# Antibody edits against a Legionellaceae acyl carrier protein

The target is acyl carrier protein from Legionellaceae: MKITDEELKKIISKLSGSKADDIQDDTALIEDLHLDSLKIVELLAILSEEYQLEVSEEDAMNFHTYKDLYDFTQA

The starting antibody Fv, with heavy (HC) and light (LC) chains each numbered sequentially: VH: QITLKESGPTLVKPTQTLTLTCTVSGFSLNQHNVNWIRQPPGKALEWLGVIAASNVKAYNAAFMSRLTITKDNSKNQVVLTMNNMDPVDTATYYCARIYVGYKSKDNIYWGQGTLVTVSS VL: DIQMTQSPSSLSASVGDRVTITCKASQDAYELVAWYQQKPGKAPKLLIYDADILKTGVPDRFSGSGYGTDFTFTISSLQPEDIATYFCQQYYDVPYTFGQGTKLEIK

All structures and outcomes here are computed predictions about the interface, and none is measured.

## Step 1: HC S104Y

What happens when a small serine in CDR-H3 becomes a tyrosine?

Result: Computed binding goes down sharply. HC S104 only grazes target E50, whereas the tyrosine lies against target E49 and hydrogen-bonds to its backbone. Meanwhile, HC G101 loses its backbone hydrogen bond to target K14, suggesting that making room for the ring disturbs the loop. Serine stays.

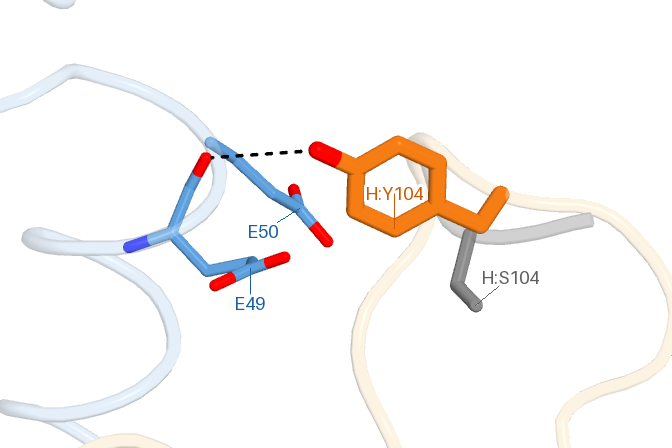
HC S104Y, with the old side chain in gray, the new one in orange, and target E49 and E50 in blue. In every panel, a dashed line is a polar contact in that particular model; the text counts only contacts that most of the models share.

## Step 2: HC V100P

How does the same loop respond to proline in place of valine?

Result: The edit is strongly disfavored by the calculation. Proline touches target L15, but the valine's backbone hydrogen bond to target K14 disappears. HC Y102 also loses its packing against target K14 and its bond to the target K10 backbone, and HC S54 leaves target V41. Proline's constrained backbone probably reshapes the loop, with effects across the interface.

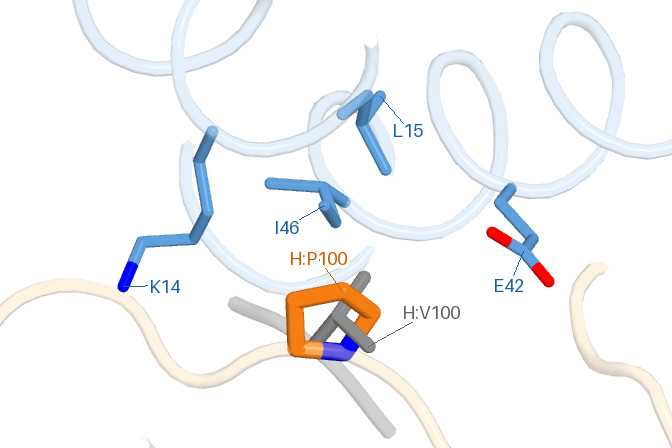
HC V100P beside target K14, L15, E42 and I46.

## Step 3: HC K103E

What does reversing a charge in CDR-H3 do?

Result: Computed binding goes down. HC K103 rests against target E50 and makes a backbone hydrogen bond to it. Glutamate keeps the packing, loses the bond and brings negative charge close to target E49 and E50. Repulsion from this acidic stretch of helix is the likely cost. The starting sequence remains the working design.

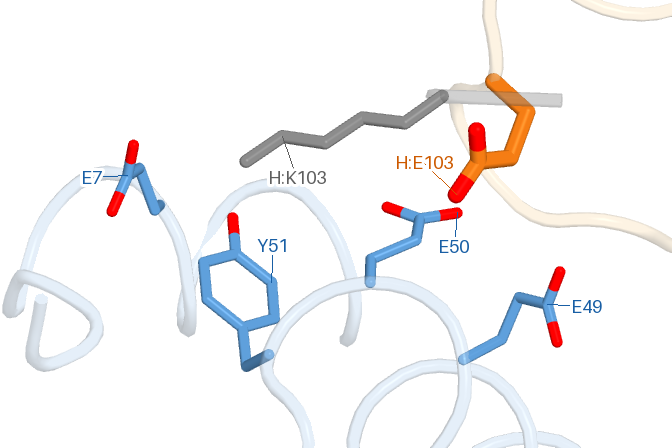
HC K103E with target E7, E49, E50 and Y51.

## Step 4: LC Y92F

What follows when a CDR-L3 tyrosine gives up its hydroxyl?

Result: The calculation favors the edit, and LC F92 enters the working design. The tyrosine's hydrogen bond to the target S16 backbone goes, but phenylalanine still lies against S16, adds contact with target G17 and keeps the backbone hydrogen bond to target K39. Elsewhere, HC N33 gains a hydrogen bond to target E42. Without a hydroxyl to position, the ring may settle more comfortably.

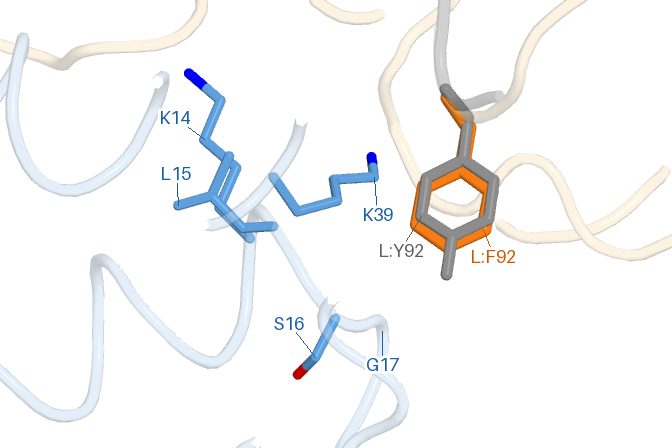
LC Y92F among target K14, L15, S16, G17 and K39.

## Step 5: LC F92D

How does aspartate fare at that same position?

Result: Computed binding falls steeply, so LC F92 stays. The variant cannot be placed reliably on the target, leaving its contacts unknown. A short, charged side chain is presumably a poor substitute for the ring that covers target S16 and G17.

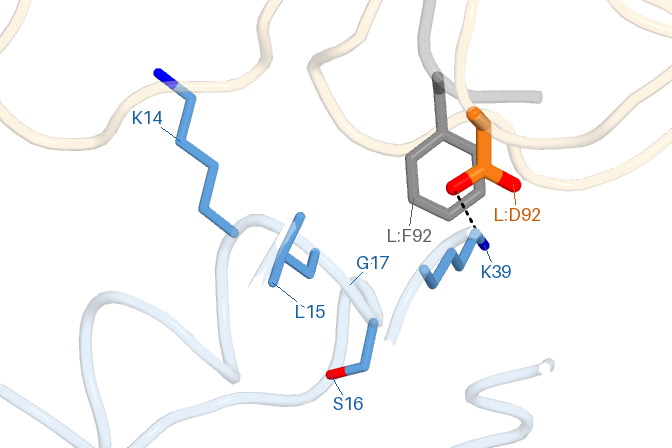
LC F92D, shown with target K14, L15, S16, G17 and K39.

## Step 6: HC Y102W

What if a CDR-H3 tyrosine becomes the larger tryptophan?

Result: This edit is disfavored by the calculation. Both rings contact target K10 and I11, and the backbone hydrogen bond to target E50 persists. Tryptophan adds packing against target E7 and hydrogen bonds to target E50 and Y51, but gives up the tyrosine's bond to the target K10 backbone and its contact with target K14. Those original interactions appear to be worth more than their replacements.

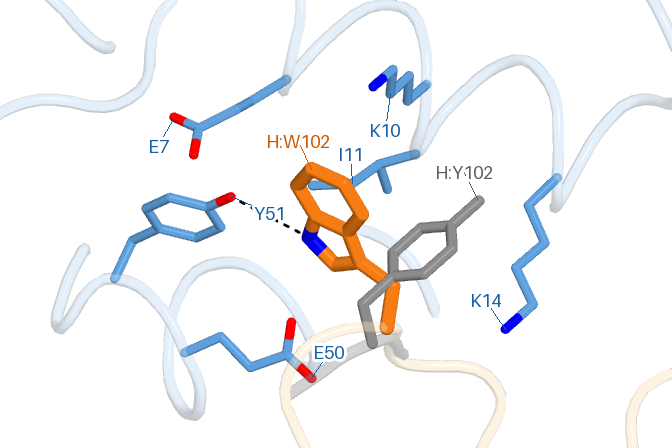
HC Y102W amid target E7, K10, I11, K14, E50 and Y51.

## Step 7: HC G101E

What comes of putting glutamate in place of the neighboring glycine?

Result: There is a large drop in computed binding. HC G101 makes a backbone hydrogen bond to target K14, while the variant yields no dependable arrangement to compare. The loop may need glycine's small size or flexibility, and an acid may be unwelcome near target E49 and E50.

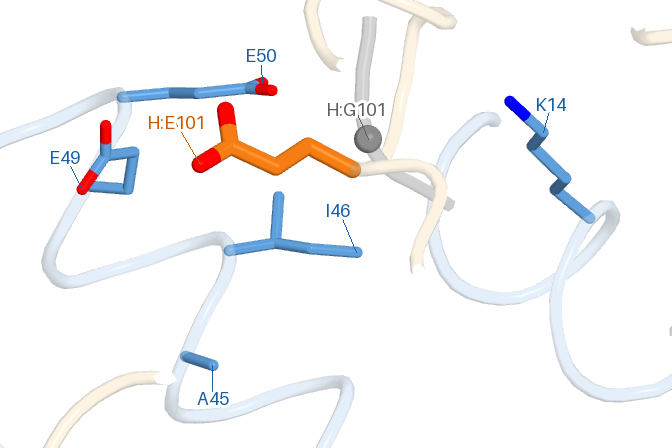
HC G101E laid onto the earlier design's pose, with target K14, A45, I46, E49 and E50.

## Step 8: LC E31D

Does shortening an acidic side chain in CDR-L1 matter?

Result: Computed binding goes down, and the edit is set aside. LC E31 just brushes target K14, and aspartate has no consistent contact with the target. Since the charge is unchanged, reach may matter, although so faint a contact explains little.

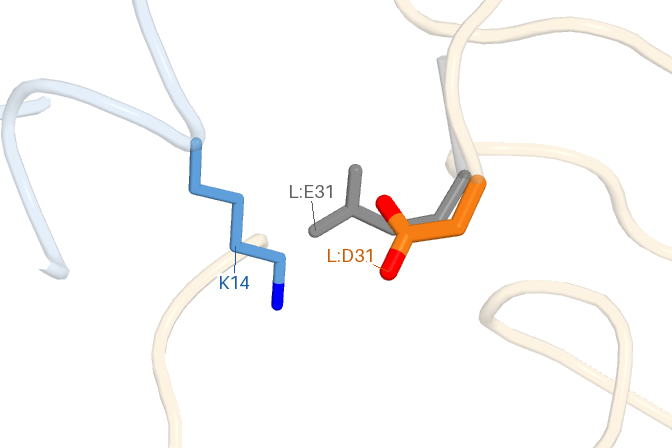
LC E31D and target K14.

## Step 9: LC D50W

How does the design respond when a CDR-L2 aspartate becomes tryptophan?

Result: The calculation heavily disfavors the swap. LC D50 forms a salt bridge with target K14, which a neutral tryptophan cannot reproduce. The variant's placement is uncertain, but the missing charge partner and the added bulk are both plausible causes.

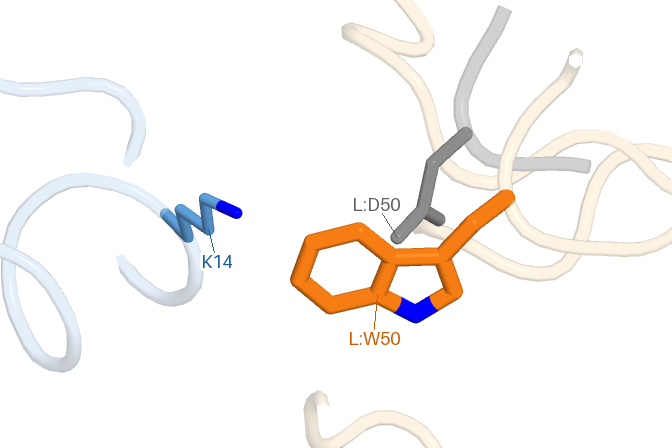
LC D50W, drawn with target K14.

## Step 10: LC F92L

Back in CDR-L3, how does leucine compare with phenylalanine?

Result: Computed binding goes down by a wide margin. Leucine retains the backbone hydrogen bond to target K39 but loses the packing against target S16 and G17. LC D93 no longer sits close to the like-charged target D36, yet any relief fails to compensate. With tyrosine and aspartate also compared, the position seems to call for a flat aromatic ring, beyond simple hydrophobicity.

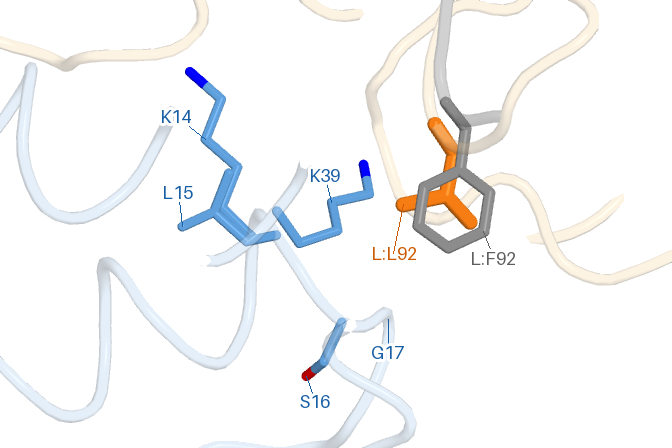
LC F92L alongside target K14, L15, S16, G17 and K39.

## Step 11: HC Y102R

What does a positively charged arginine do in place of this CDR-H3 tyrosine?

Result: Arginine is disfavored by the calculation. Only the backbone hydrogen bond to target E50 survives. The packing against target K10, I11 and K14 is gone, as is the bond to the K10 backbone. As with tryptophan, the likely lesson is that tyrosine's ring and hydroxyl fit this helix face particularly well.

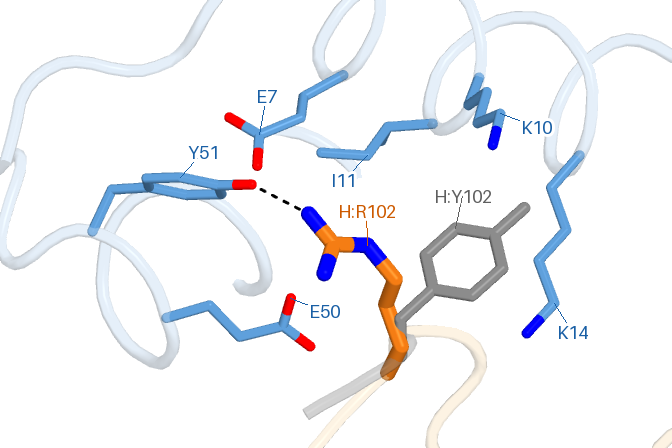
HC Y102R with target E7, K10, I11, K14, E50 and Y51.

## Step 12: LC L32Y

What happens when a CDR-L1 leucine is exchanged for an aromatic residue?

Result: Computed binding drops far below that of the working design. LC L32 sits against target K14, and the tyrosine variant gives no trustworthy model of the complex. A longer, rigid side chain may crowd a lysine already surrounded by both antibody chains.

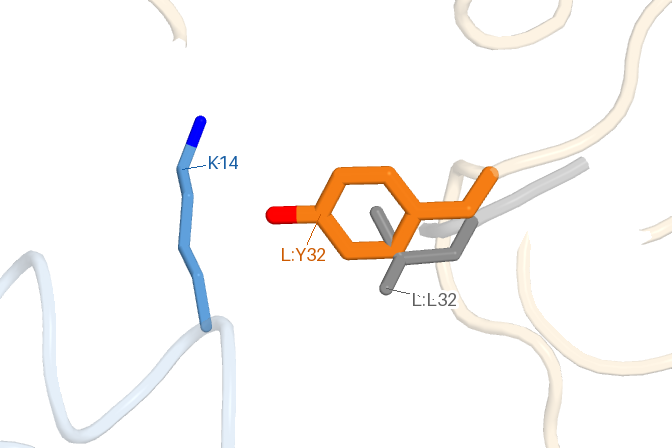
LC L32Y in a close-up with target K14.

## Step 13: LC E31R

One position earlier, what is the effect of turning negative charge to positive?

Result: The reversal is strongly disfavored by the calculation. LC E31 has only glancing contact with target K14, and the arginine variant settles into no reliable position. Repulsion from that lysine or arginine's extra length could be responsible.

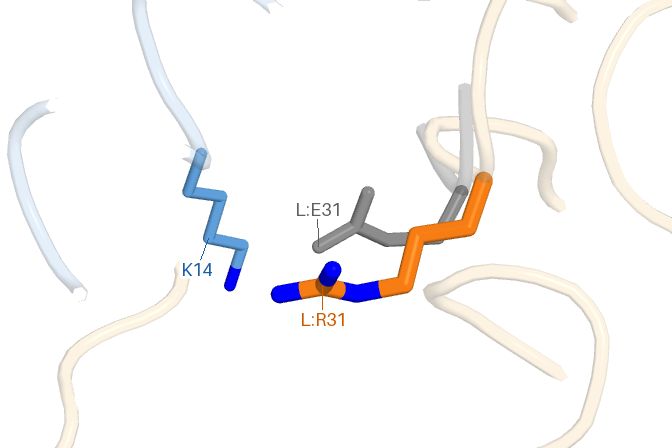
LC E31R laid onto the earlier design's pose, with target K14.

## Step 14: HC V100I

What does one more carbon on the CDR-H3 valine bring?

Result: Computed binding is about the same, and valine stays. In the working design, HC V100 touches target L15 and makes a backbone hydrogen bond to target K14. Isoleucine keeps both and adds packing against target K14 and I46, while HC G101 loses its backbone bond to K14. Gains and losses may cancel. This also suggests that losing the HC G101 bond does not fully explain step 1.

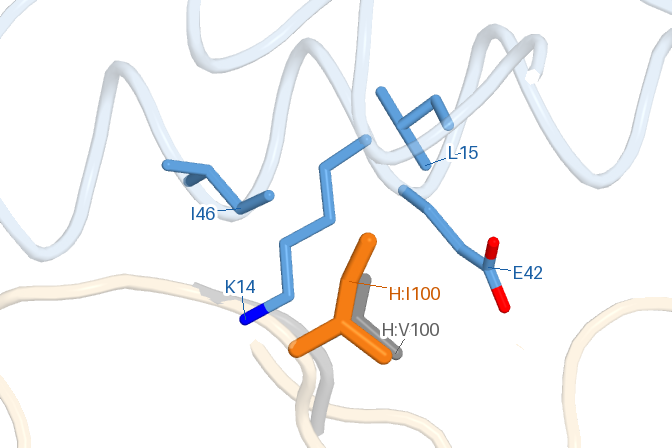
HC V100I next to target K14, L15, E42 and I46.

## Step 15: LC E31Q

What if the CDR-L1 glutamate becomes its neutral amide?

Result: The calculation shows no clear preference, so LC E31 is retained. Glutamine skims target K14 much as glutamate does. Taken with aspartate and arginine, this suggests that a side chain of glutamate's length suits the position and that negative charge is dispensable.

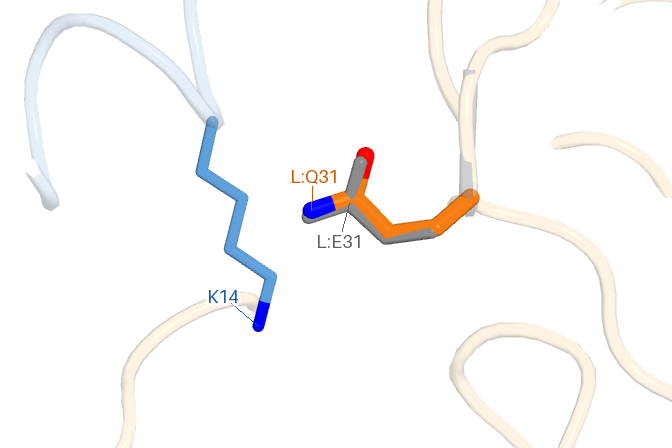
LC E31Q near target K14.

## Step 16: HC S54L

How does leucine fare in place of a CDR-H2 serine?

Result: Computed binding goes up, and HC L54 joins the working design. Both residues contact target V41 and E57, though leucine gives up the serine's hydrogen bond to E57. New packing appears between HC Q31 and target S48, HC H32 and target E49, and HC A53 and target V41. HC A52 leaves V41, and HC N33 loses its bond to target E42. Leucine probably suits the nonpolar valine better, but the wider adjustment may also contribute.

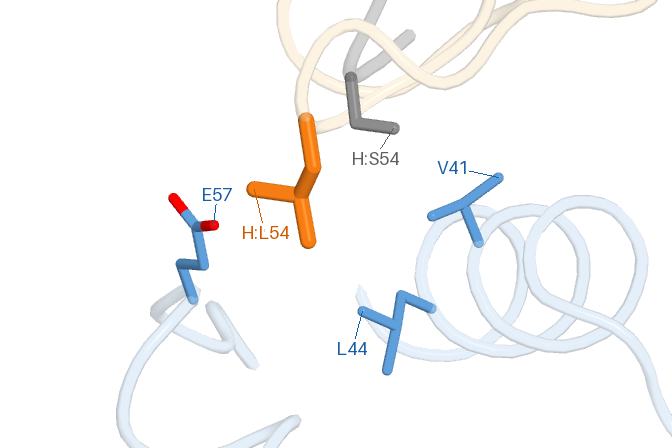
HC S54L with target V41, L44 and E57.

## The design with LC Y92F/HC S54L

The best design overall carries LC Y92F/HC S54L. The calculation strongly favors it over the start, and its interface is predicted with confidence.

Its sequence: VH: QITLKESGPTLVKPTQTLTLTCTVSGFSLNQHNVNWIRQPPGKALEWLGVIAALNVKAYNAAFMSRLTITKDNSKNQVVLTMNNMDPVDTATYYCARIYVGYKSKDNIYWGQGTLVTVSS VL: DIQMTQSPSSLSASVGDRVTITCKASQDAYELVAWYQQKPGKAPKLLIYDADILKTGVPDRFSGSGYGTDFTFTISSLQPEDIATYFCQQYFDVPYTFGQGTKLEIK

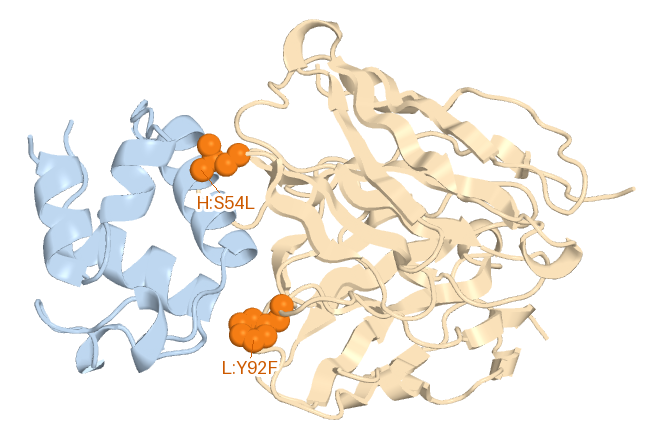
The whole final complex, with the target in pale blue, the binder in pale orange and the changed side chains, LC F92 and HC L54, as orange spheres.

## What does this target want from a binder?

The predictions favor enclosing target K14 with both chains: an acid at LC 50 for the salt bridge, leucine at LC 32 for packing, and backbone hydrogen bonds from HC 100 and 101. Valine or isoleucine serves at HC 100, with glycine beside it. Tyrosine is preferred at HC 102, where it spans target K10, I11 and K14, and glutamate or glutamine suits LC 31.

Near the acidic target E49 and E50, the calculation prefers lysine to glutamate at HC 103 and serine to tyrosine at HC 104. It favors an aromatic ring, especially phenylalanine, at LC 92 against target S16, and leucine at HC 54 against target V41. HC V50, HC V56 and LC V94 cover target L38, while HC Q31, HC H32, HC Y99 and LC Y96 supply hydrogen bonds, though no edit tests these positions.

The predictions argue against proline at HC 100, acids at HC 101, HC 103 or LC 92, arginine at LC 31 or HC 102, and bulkier rings around target K14. Extra hydrogen bonds alone are a poor guide to computed binding: both retained edits give one up and place a nonpolar side chain where it appears to fit.